# Maturing a Nanobody Against a Helical Face, One Mutation at a Time

## The helical face and its loop

The surface this binder covers is mostly helical, with greasy side chains set among charged ones and a short loop at its edge. It belongs to a PIN domain-containing protein from the TACK group of archaea. PIN domains are best known as nucleases that cut RNA. The binder is a nanobody, a single antibody domain that makes contact mainly through three loops, CDR1, CDR2 and CDR3.

Everything here, structures and outcomes alike, comes from computation: none of these binders has been made or tested, and every effect on binding is a prediction.

Target sequence: MALRAILDTRFYFSYYSPESRKVADWSRELVHKAVRGELPLASSTVTIAELYATMGRRLGIEAVRMRIASMKASNIGLIPVTEDVASLAGRISLRAPSVPLADALIAATARIHSNGVVVTDDEHFGLIEGIKARWMAKV

Starting nanobody: QVQLQESGGGLVQPGGSLRLSCAASGSISSITDLGWYRQAPGKQRELVAAIFPLGITVYADSVKGRFTISRDNAKNTVYLQMNSLKPEDTAVYYCTALSGRLGNLYWGQGTQVTVSS

The predicted pose of the binder on its target:
Amino acid sequence: MALRAILDTRFYFSYYSPESRKVADWSRELVHKAVRGELPLASSTVTIAELYATMGRRLGIEAVRMRIASMKASNIGLIPVTEDVASLAGRISLRAPSVPLADALIAATARIHSNGVVVTDDEHFGLIEGIKARWMAKV
Amino acid sequence: QVQLQESGGGLVQPGGSLRLSCAASGSISSITDLGWYRQAPGKQRELVAAIFPLGITVYADSVKGRFTISRDNAKNTVYLQMNSLKPEDTAVYYCTALSGRLGNLYWGQGTQVTVSS
């Protein structure tokens, strides 16, 4: 099944702690569509590492484990960093050296698996050729 | 601050049932995830069941089909219905609540469940 988008780690911060009612409604509807099988979404396994590295410092390991369990139960796929993803991320990094490697890996995953579509408001993705960043929008 | 109060533990024979309750009070509007952990003597604490936004639930493999987590928002209470209990289910059961990104994972005091002849 072709994926409609890759969810950047950034998405989960807003999903779990929405900045506004509009963000809450938008992010929850997106996840609800994934749960119902109406919107094929995934994240890179890099997102697992990033959730531990960020949320884990503030909330502890058990809270992150619960959040990862929620993501898996929501019918959101997990795409491993394969050799072709890693190779493409490396080339992205060469062309856009200011983009963090994690973002390059997520972008490479999207270029291979979701026709370049990434759900994020992170401006780094605007520096990457072939990426269609979506935020507070239809996916 | 969130306070969690468990009830419903006790002694039950193998094959029996128990229903655990956990009442939440305090700053509960920020809670997104509710769950039950358990810890047997000498063992690590393990996630038993959790309920997430949109009513999404997860269960440990060892309890799937036997335990059901549910939530009553009007009573601010989460339940764990435990059926077909086995001696291996003997543990202290802890209610947990997780508030948003910047909050904490809150724990109740625990309630003892003992499954024995």

Residues are numbered sequentially along each chain, so the nanobody's numbers follow no antibody scheme.

In the starting model, the binder's CDR2 lies along the target's helices. F52 rests on the target's M66, A69 and S70, L54 on V31 and H32, and I56 on V35, A73 and S74. In CDR1, the binder's D33 forms a salt bridge with the target's R67. From the framework, the binder's Y37 hydrogen-bonds to the target's E62. CDR3 adds L98, against the target's A63 and R67, and L105, against E62. Each round below mutates the running best, which changes only when a variant outranks it.

## CDR2 and the tip of CDR3

Round 1 tests F52->D/S99->E. The pair is predicted to destabilize the complex severely, and the starting design remains the running best. F52 in CDR2 covers the target's M66, A69 and S70, while S99 in CDR3 only grazes R67. The model finds no reliable placement for the variant, so its new contacts can't be read. A likely problem is the negative charge at 52, which faces a largely nonpolar patch, but the two mutations aren't separated.

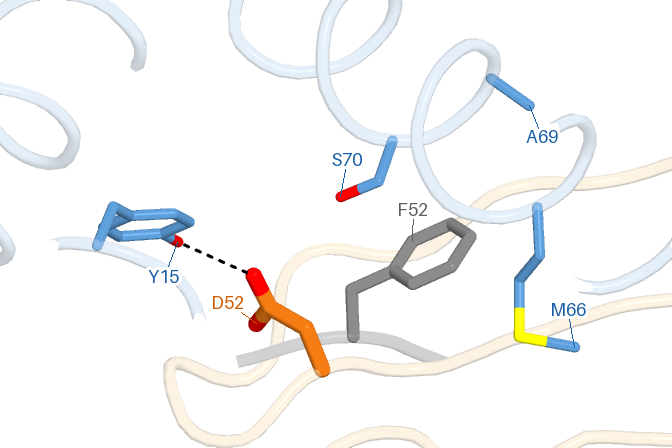
F52->D in the binder near the target's Y15, M66, A69 and S70, with the old side chain in gray, the new one in orange and the target's residues in blue. In every panel, a dashed line is a polar contact in that particular model; the text follows the consensus of the predictions, so the two can differ.

Round 2 makes one mutation in CDR3, R101->Y. Predicted binding is stronger, and this variant becomes the running best. The arginine made only slight contact with the target's S17. The tyrosine lies against the target's Y12, F13, Y16, L51 and M55, hydrogen-bonds to T54, and has a backbone hydrogen bond to S17. An aromatic side chain probably suits this aromatic, greasy pocket better than a charged one.

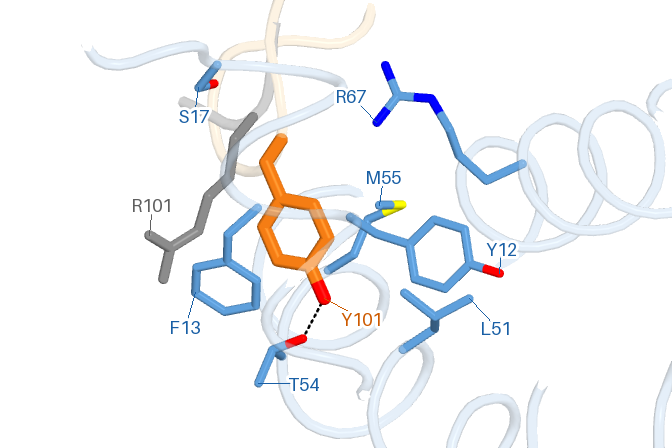
R101->Y in the binder near the target's Y12, F13, S17, L51, T54, M55 and R67.

Round 3 brings Y101->L/L105->Y. The double mutant ranks lower in the prediction, so the running best stays. At 101, leucine keeps only the target's F13 and M55 and loses both hydrogen bonds. At 105, near the end of CDR3, tyrosine gains firmer contact with the target's E62, A63 and M66. The smaller side chain at 101 may cost more than the larger one at 105 returns, though this round alone can't show it.

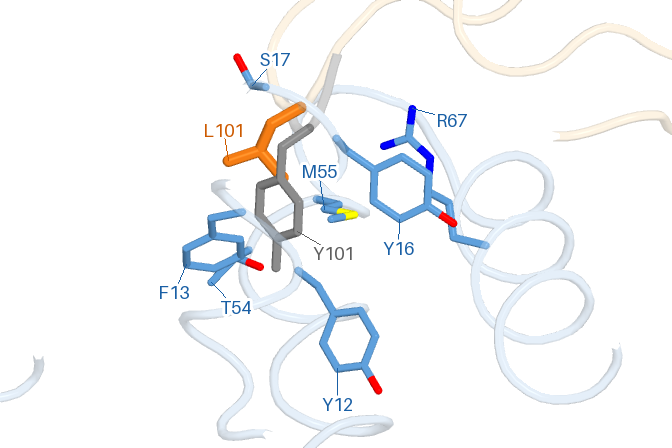
Y101->L in the binder near the target's Y12, F13, Y16, S17, T54, M55 and R67.

Round 4 combines I56->G/T96->M/G103->Y/N104->F. It falls far behind in the prediction and isn't carried forward. Before the change, the binder's I56 fills a site formed by the target's V35, A73 and S74, and G103 makes a backbone hydrogen bond to R58. T96 and N104 have only light contact, with the target's M66 and L59 respectively. No dependable pose emerges for the variant. Glycine at 56 removes a whole greasy side chain, a plausible cost, but any of the four could be responsible.

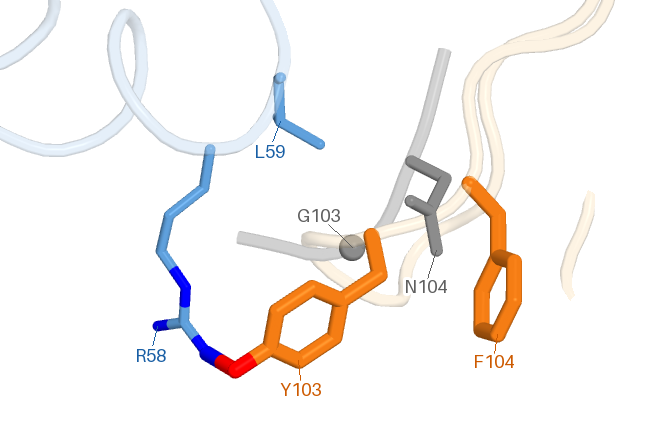
G103->Y and N104->F in the binder near the target's R58 and L59.

## The end of CDR3 and its neighbors

Round 5 takes L105->Y alone. Predicted binding is essentially unchanged, and the running best stays as it is. The tyrosine makes fuller contact with the target's E62 and A63, which the leucine only brushed. Meanwhile, the binder's Y37 loses its hydrogen bond to E62, which may offset the gain. Because this mutation is neutral by itself, the loss in round 3 points toward Y101->L, at least in that setting.

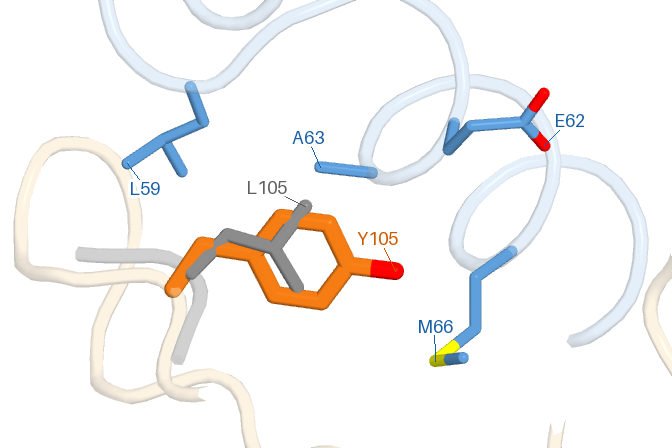
L105->Y in the binder near the target's L59, E62, A63 and M66.

Round 6 joins P53->M/Y101->L/G103->W/L105->Y. The set comes out ahead in the prediction, and all four mutations enter the running best. M53 in CDR2 touches the target's Y15 as well as Y16, which the proline already reached. L101 keeps only S17. W103 now spans the target's F13, S17, M55, R58 and L59 and hydrogen-bonds to S17, while Y105 again meets E62 and A63. The binder's T32 and D33 lose their polar links to R67, and Y37 loses its bond to E62. The broad, greasy tryptophan may make up for what leucine gives away at 101, but credit belongs to the set.

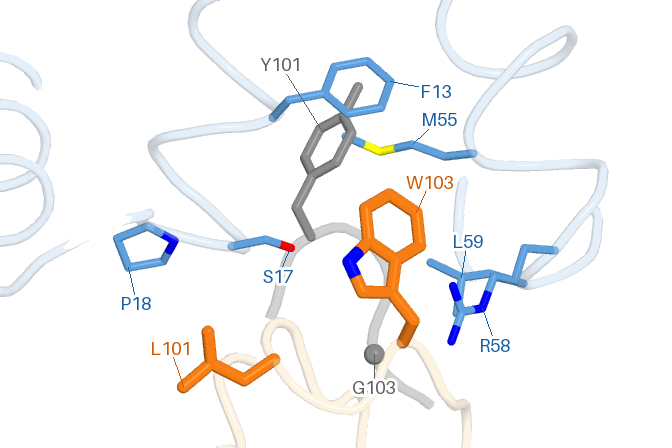
Y101->L and G103->W in the binder near the target's F13, S17, P18, M55, R58 and L59, with the old binder laid onto the new pose.

Round 7 tries M53->R/S99->D/W103->E/N104->V. The variant is predicted to bind much more weakly, and the running best holds. The residues replaced include M53, on the target's Y15 and Y16, and W103, with its wide contact around F13 and M55. S99 and N104 contribute only slight contact, with the target's R67 and L59. The model can't place this variant with any assurance. Swapping tryptophan for a charged glutamate probably forfeits greasy contact, even with the target's R58 nearby, but the four effects are tangled together.

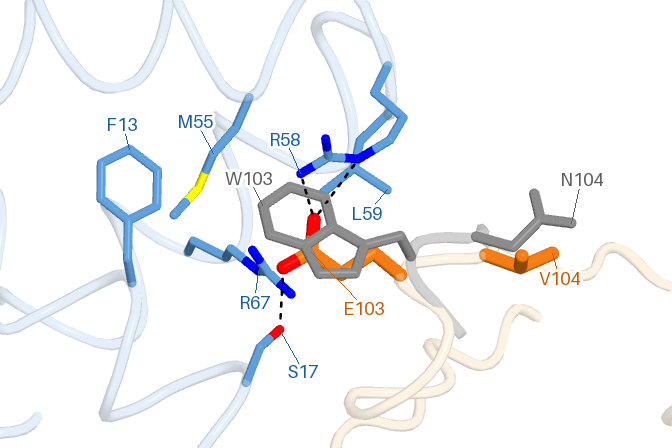
W103->E and N104->V in the binder near the target's F13, S17, M55, R58, L59 and R67.

## Where the three loops share the helices

Round 8 spreads across all three loops with D33->Y/I56->Y/L98->E/G100->R. It ranks far lower in the prediction and is dropped. In the running best, I56 sits against the target's V35, A73 and S74, L98 touches L59, A63, M66 and R67, and G100 makes a backbone hydrogen bond to S17. D33 has only light contact, including with R67. The variant's pose is too uncertain to interpret. A charge at 98, beside the target's L59, A63 and M66, is one likely fault among several candidates.

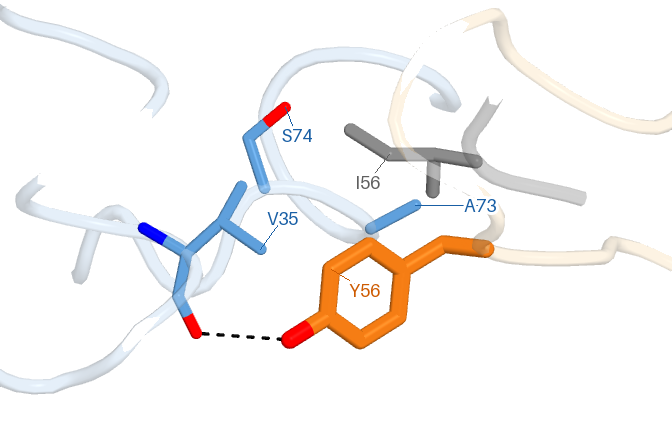
I56->Y in the binder near the target's V35, A73 and S74.

Round 9 pairs F52->Y/L98->Y. The complex is predicted to be strongly destabilized, and the running best is kept. Here the pose is readable. Y52 hydrogen-bonds to the backbone of the target's M66 but gives up A69 and A73. Y98 turns to the target's Y16 and R67, with hydrogen bonds to S17, R67 and the backbone of Y16. Elsewhere, the binder's W103 loses M55. Less greasy contact under position 52 may matter, but the added hydrogen bonds leave so large a drop poorly explained.

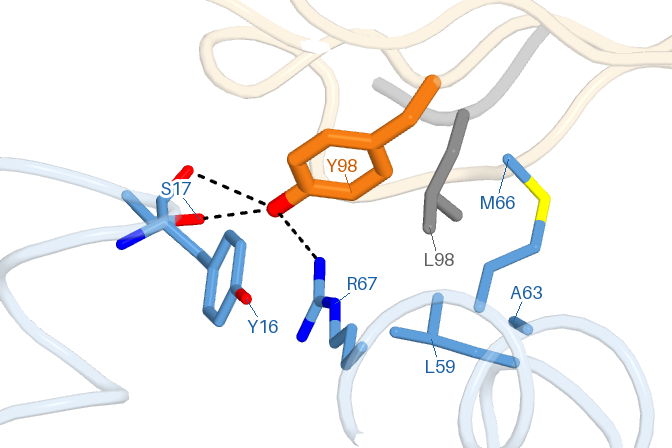
L98->Y in the binder near the target's Y16, S17, L59, A63, M66 and R67.

Round 10 sets F52->Y/I56->L/V58->I/G100->R. The prediction places it far behind, so nothing changes in the running best. F52 and I56 both rest on the target's A73, among other residues, while V58 merely skims it. G100 holds its backbone bond to the target's S17. Once more, no trustworthy pose appears. Three of the swaps are modest in size; G100->R, which adds a long charged side chain, is the most drastic, but that doesn't prove it is the cause.

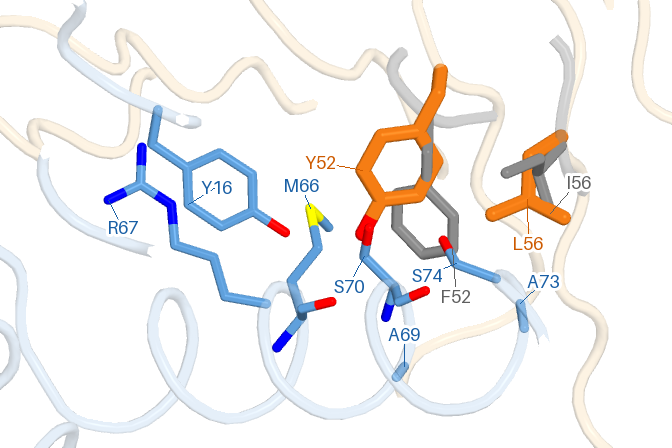
F52->Y and I56->L in the binder near the target's Y16, M66, R67, A69, S70, A73 and S74, with the variant laid onto the earlier design's pose.

## Position 52 and its CDR3 partners

Round 11 changes two aromatic residues, F52->W/W103->H. Predicted binding is much weaker, and the running best survives. F52 lies on the target's M66, A69, S70 and A73; W103 covers F13, S17, M55, R58 and L59. The mutant's placement is unreliable, so the contacts can't be compared. Tryptophan may be too bulky for the site at 52, and histidine is smaller and more polar than the tryptophan it replaces, but either could be at fault.

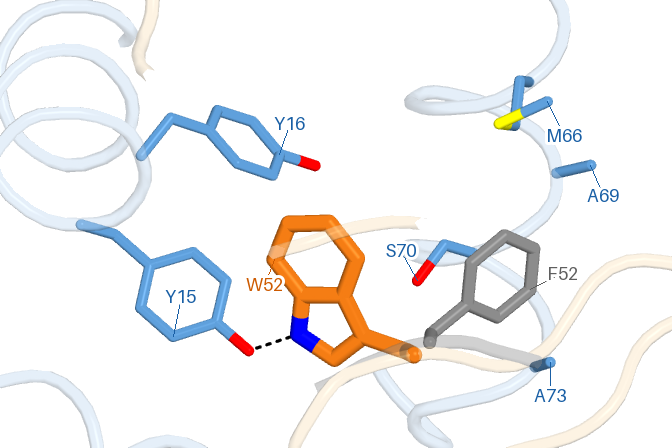
F52->W in the binder near the target's Y15, Y16, M66, A69, S70 and A73.

Round 12 assembles F52->W/G100->P/W103->F/Y105->G. This variant, too, is predicted to bind far more weakly and is set aside. The mutations touch the F52 site, the backbone bond from G100 to the target's S17, the broad contact of W103, and Y105's contact with E62 and A63. The model again settles on no credible arrangement. Glycine at 105 erases an entire aromatic side chain, which probably hurts, but its share can't be separated from the rest.

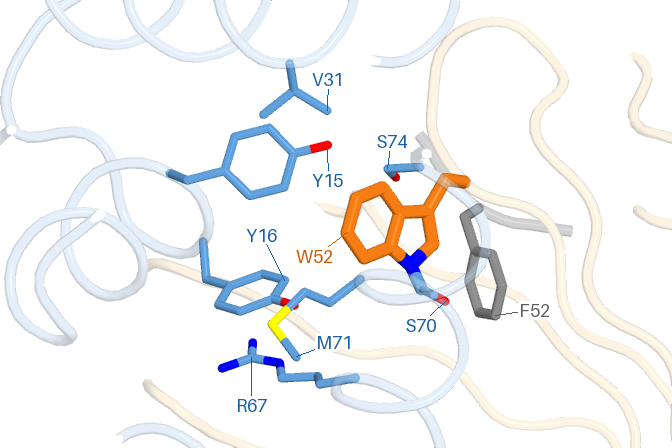
F52->W in the binder near the target's Y15, Y16, V31, R67, S70, M71 and S74.

Round 13 applies F52->L/S99->A. It is predicted to destabilize the complex by a wide margin, and the running best remains. Leucine is still greasy but lacks the aromatic ring that F52 lays over the target's M66, A69, S70 and A73. S99 has little contact to lose, only a light touch on R67. With no reliable pose, the lost ring is a reasonable suspicion rather than a finding.

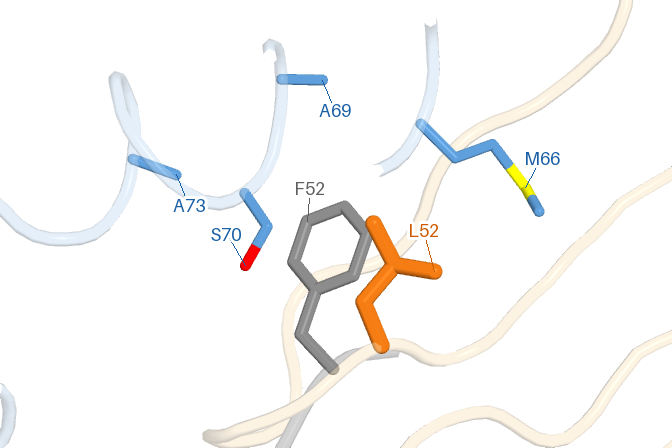
F52->L in the binder near the target's M66, A69, S70 and A73.

## CDR3 against the helices

Round 14 isolates N104->V. Its predicted binding is weaker, and the asparagine stays. Both side chains only graze the target's L59. Around them, the binder's L102 gains a backbone hydrogen bond to R58, while F52 loses A73. These small shifts don't clearly explain the result.

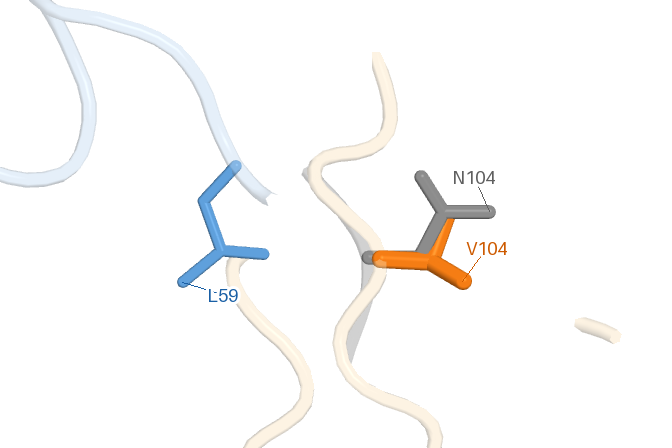
N104->V in the binder near the target's L59.

Round 15 couples V58->A/L98->Y. The pair is predicted to bind more tightly and becomes the running best. A58 has only slight contact with the target's A69 and A73, much as the valine did with A73. Y98 lies against the target's Y16, M55 and L59 and hydrogen-bonds to S17. The binder's D33 regains its salt bridge with R67, and Y37 bonds to the backbone of E62. Tyrosine offers both a ring and a polar group, which may suit this mixed site. L98->Y also appears in round 9, so its effect seems to depend on its companions.

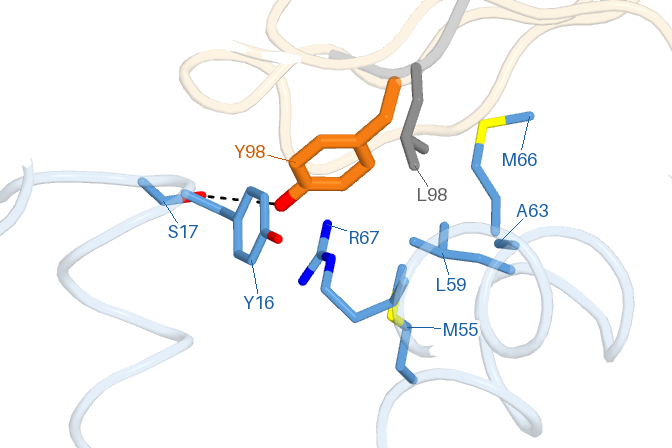
L98->Y in the binder near the target's Y16, S17, M55, L59, A63, M66 and R67.

Round 16 introduces F52->T/Y105->K. The double mutant ranks far below the running best in the prediction and goes no further. F52 still covers the target's M66, A69 and S70, and Y105 now reaches L59, E62, A63 and M66. No firm pose is available for the mutant. Threonine is small and partly polar, so it probably covers the greasy patch poorly. Lysine could in principle attract E62, but no such benefit shows.

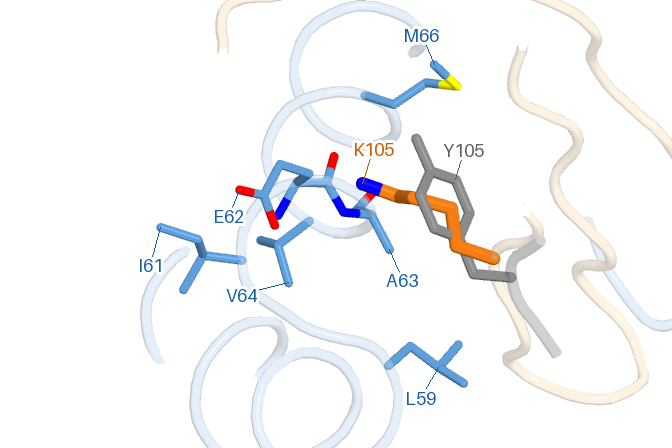
Y105->K in the binder near the target's L59, I61, E62, A63, V64 and M66, with the variant laid onto the earlier design's pose.

Round 17 alters CDR2 with F52->L/L54->D. The complex is predicted to be far less stable, and the running best is unchanged. L54 rests on the target's V31 and H32, next to the F52 site. The variant's position can't be trusted. An acidic group against V31 is a poor match in polarity, though the loss may equally come from position 52.

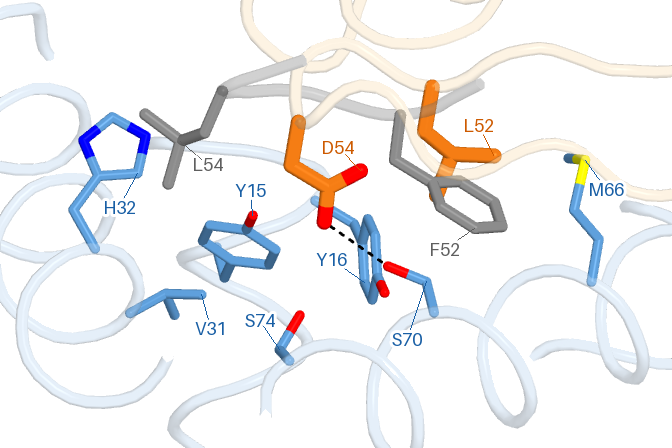
L54->D and F52->L in the binder near the target's Y15, Y16, V31, H32, M66, S70 and S74.

## The whole interface

The overall best is the round 15 design, predicted to bind far more strongly than the starting nanobody. It differs from the start by P53->M/V58->A/L98->Y/R101->L/G103->W/L105->Y.

Final design: QVQLQESGGGLVQPGGSLRLSCAASGSISSITDLGWYRQAPGKQRELVAAIFMLGITAYADSVKGRFTISRDNAKNTVYLQMNSLKPEDTAVYYCTAYSGLLWNYYWGQGTQVTVSS

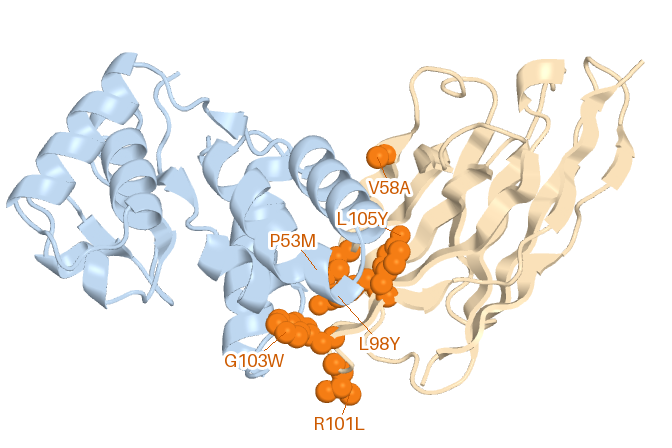
The whole final complex, with the target in pale blue, the binder in pale orange, and the side chains that differ from the start shown as orange spheres.

## What this target wants from a binder

The predictions favor a greasy CDR2 along the helices. F52 covers the target's M66, A69 and S70, and every variant that replaced it, with D, Y, W, L or T, ranked far lower. It never changed alone, so the case for phenylalanine is strong but circumstantial. Leucine at 54, against V31 and H32, and isoleucine at 56, against V35, A73 and S74, are also best kept, with the same caveat. At 53, methionine belongs to a successful set and reaches Y15, Y16 and R28.

In CDR3, the predictions favor large aromatic side chains where the loop meets both grease and polar groups. W103 lies on F13 and R58, and Y98 meets Y16, M55, L59 and S17, though tyrosine at 98 succeeds only in one of its two combinations. Y105 covers L59, E62, A63 and M66; it is neutral when introduced alone, yet part of the best design. Position 101 depends on context: tyrosine helps beside the original G103, while leucine is accepted once W103 is present.

Polar contacts should sit where the target offers partners: D33 with R67, R45 and Y37 with E62, and the backbone of G100 with S17. Glycine at 100 is the safer choice, since the variants with arginine or proline there all fell far behind, though always with other changes. N104 is worth keeping, because valine alone weakened predicted binding.

The main things to avoid are charges placed against the greasy helical patch and wholesale changes to several contact residues at once. The first is a consistent suspicion rather than an isolated result; the second often leaves no pose from which to learn.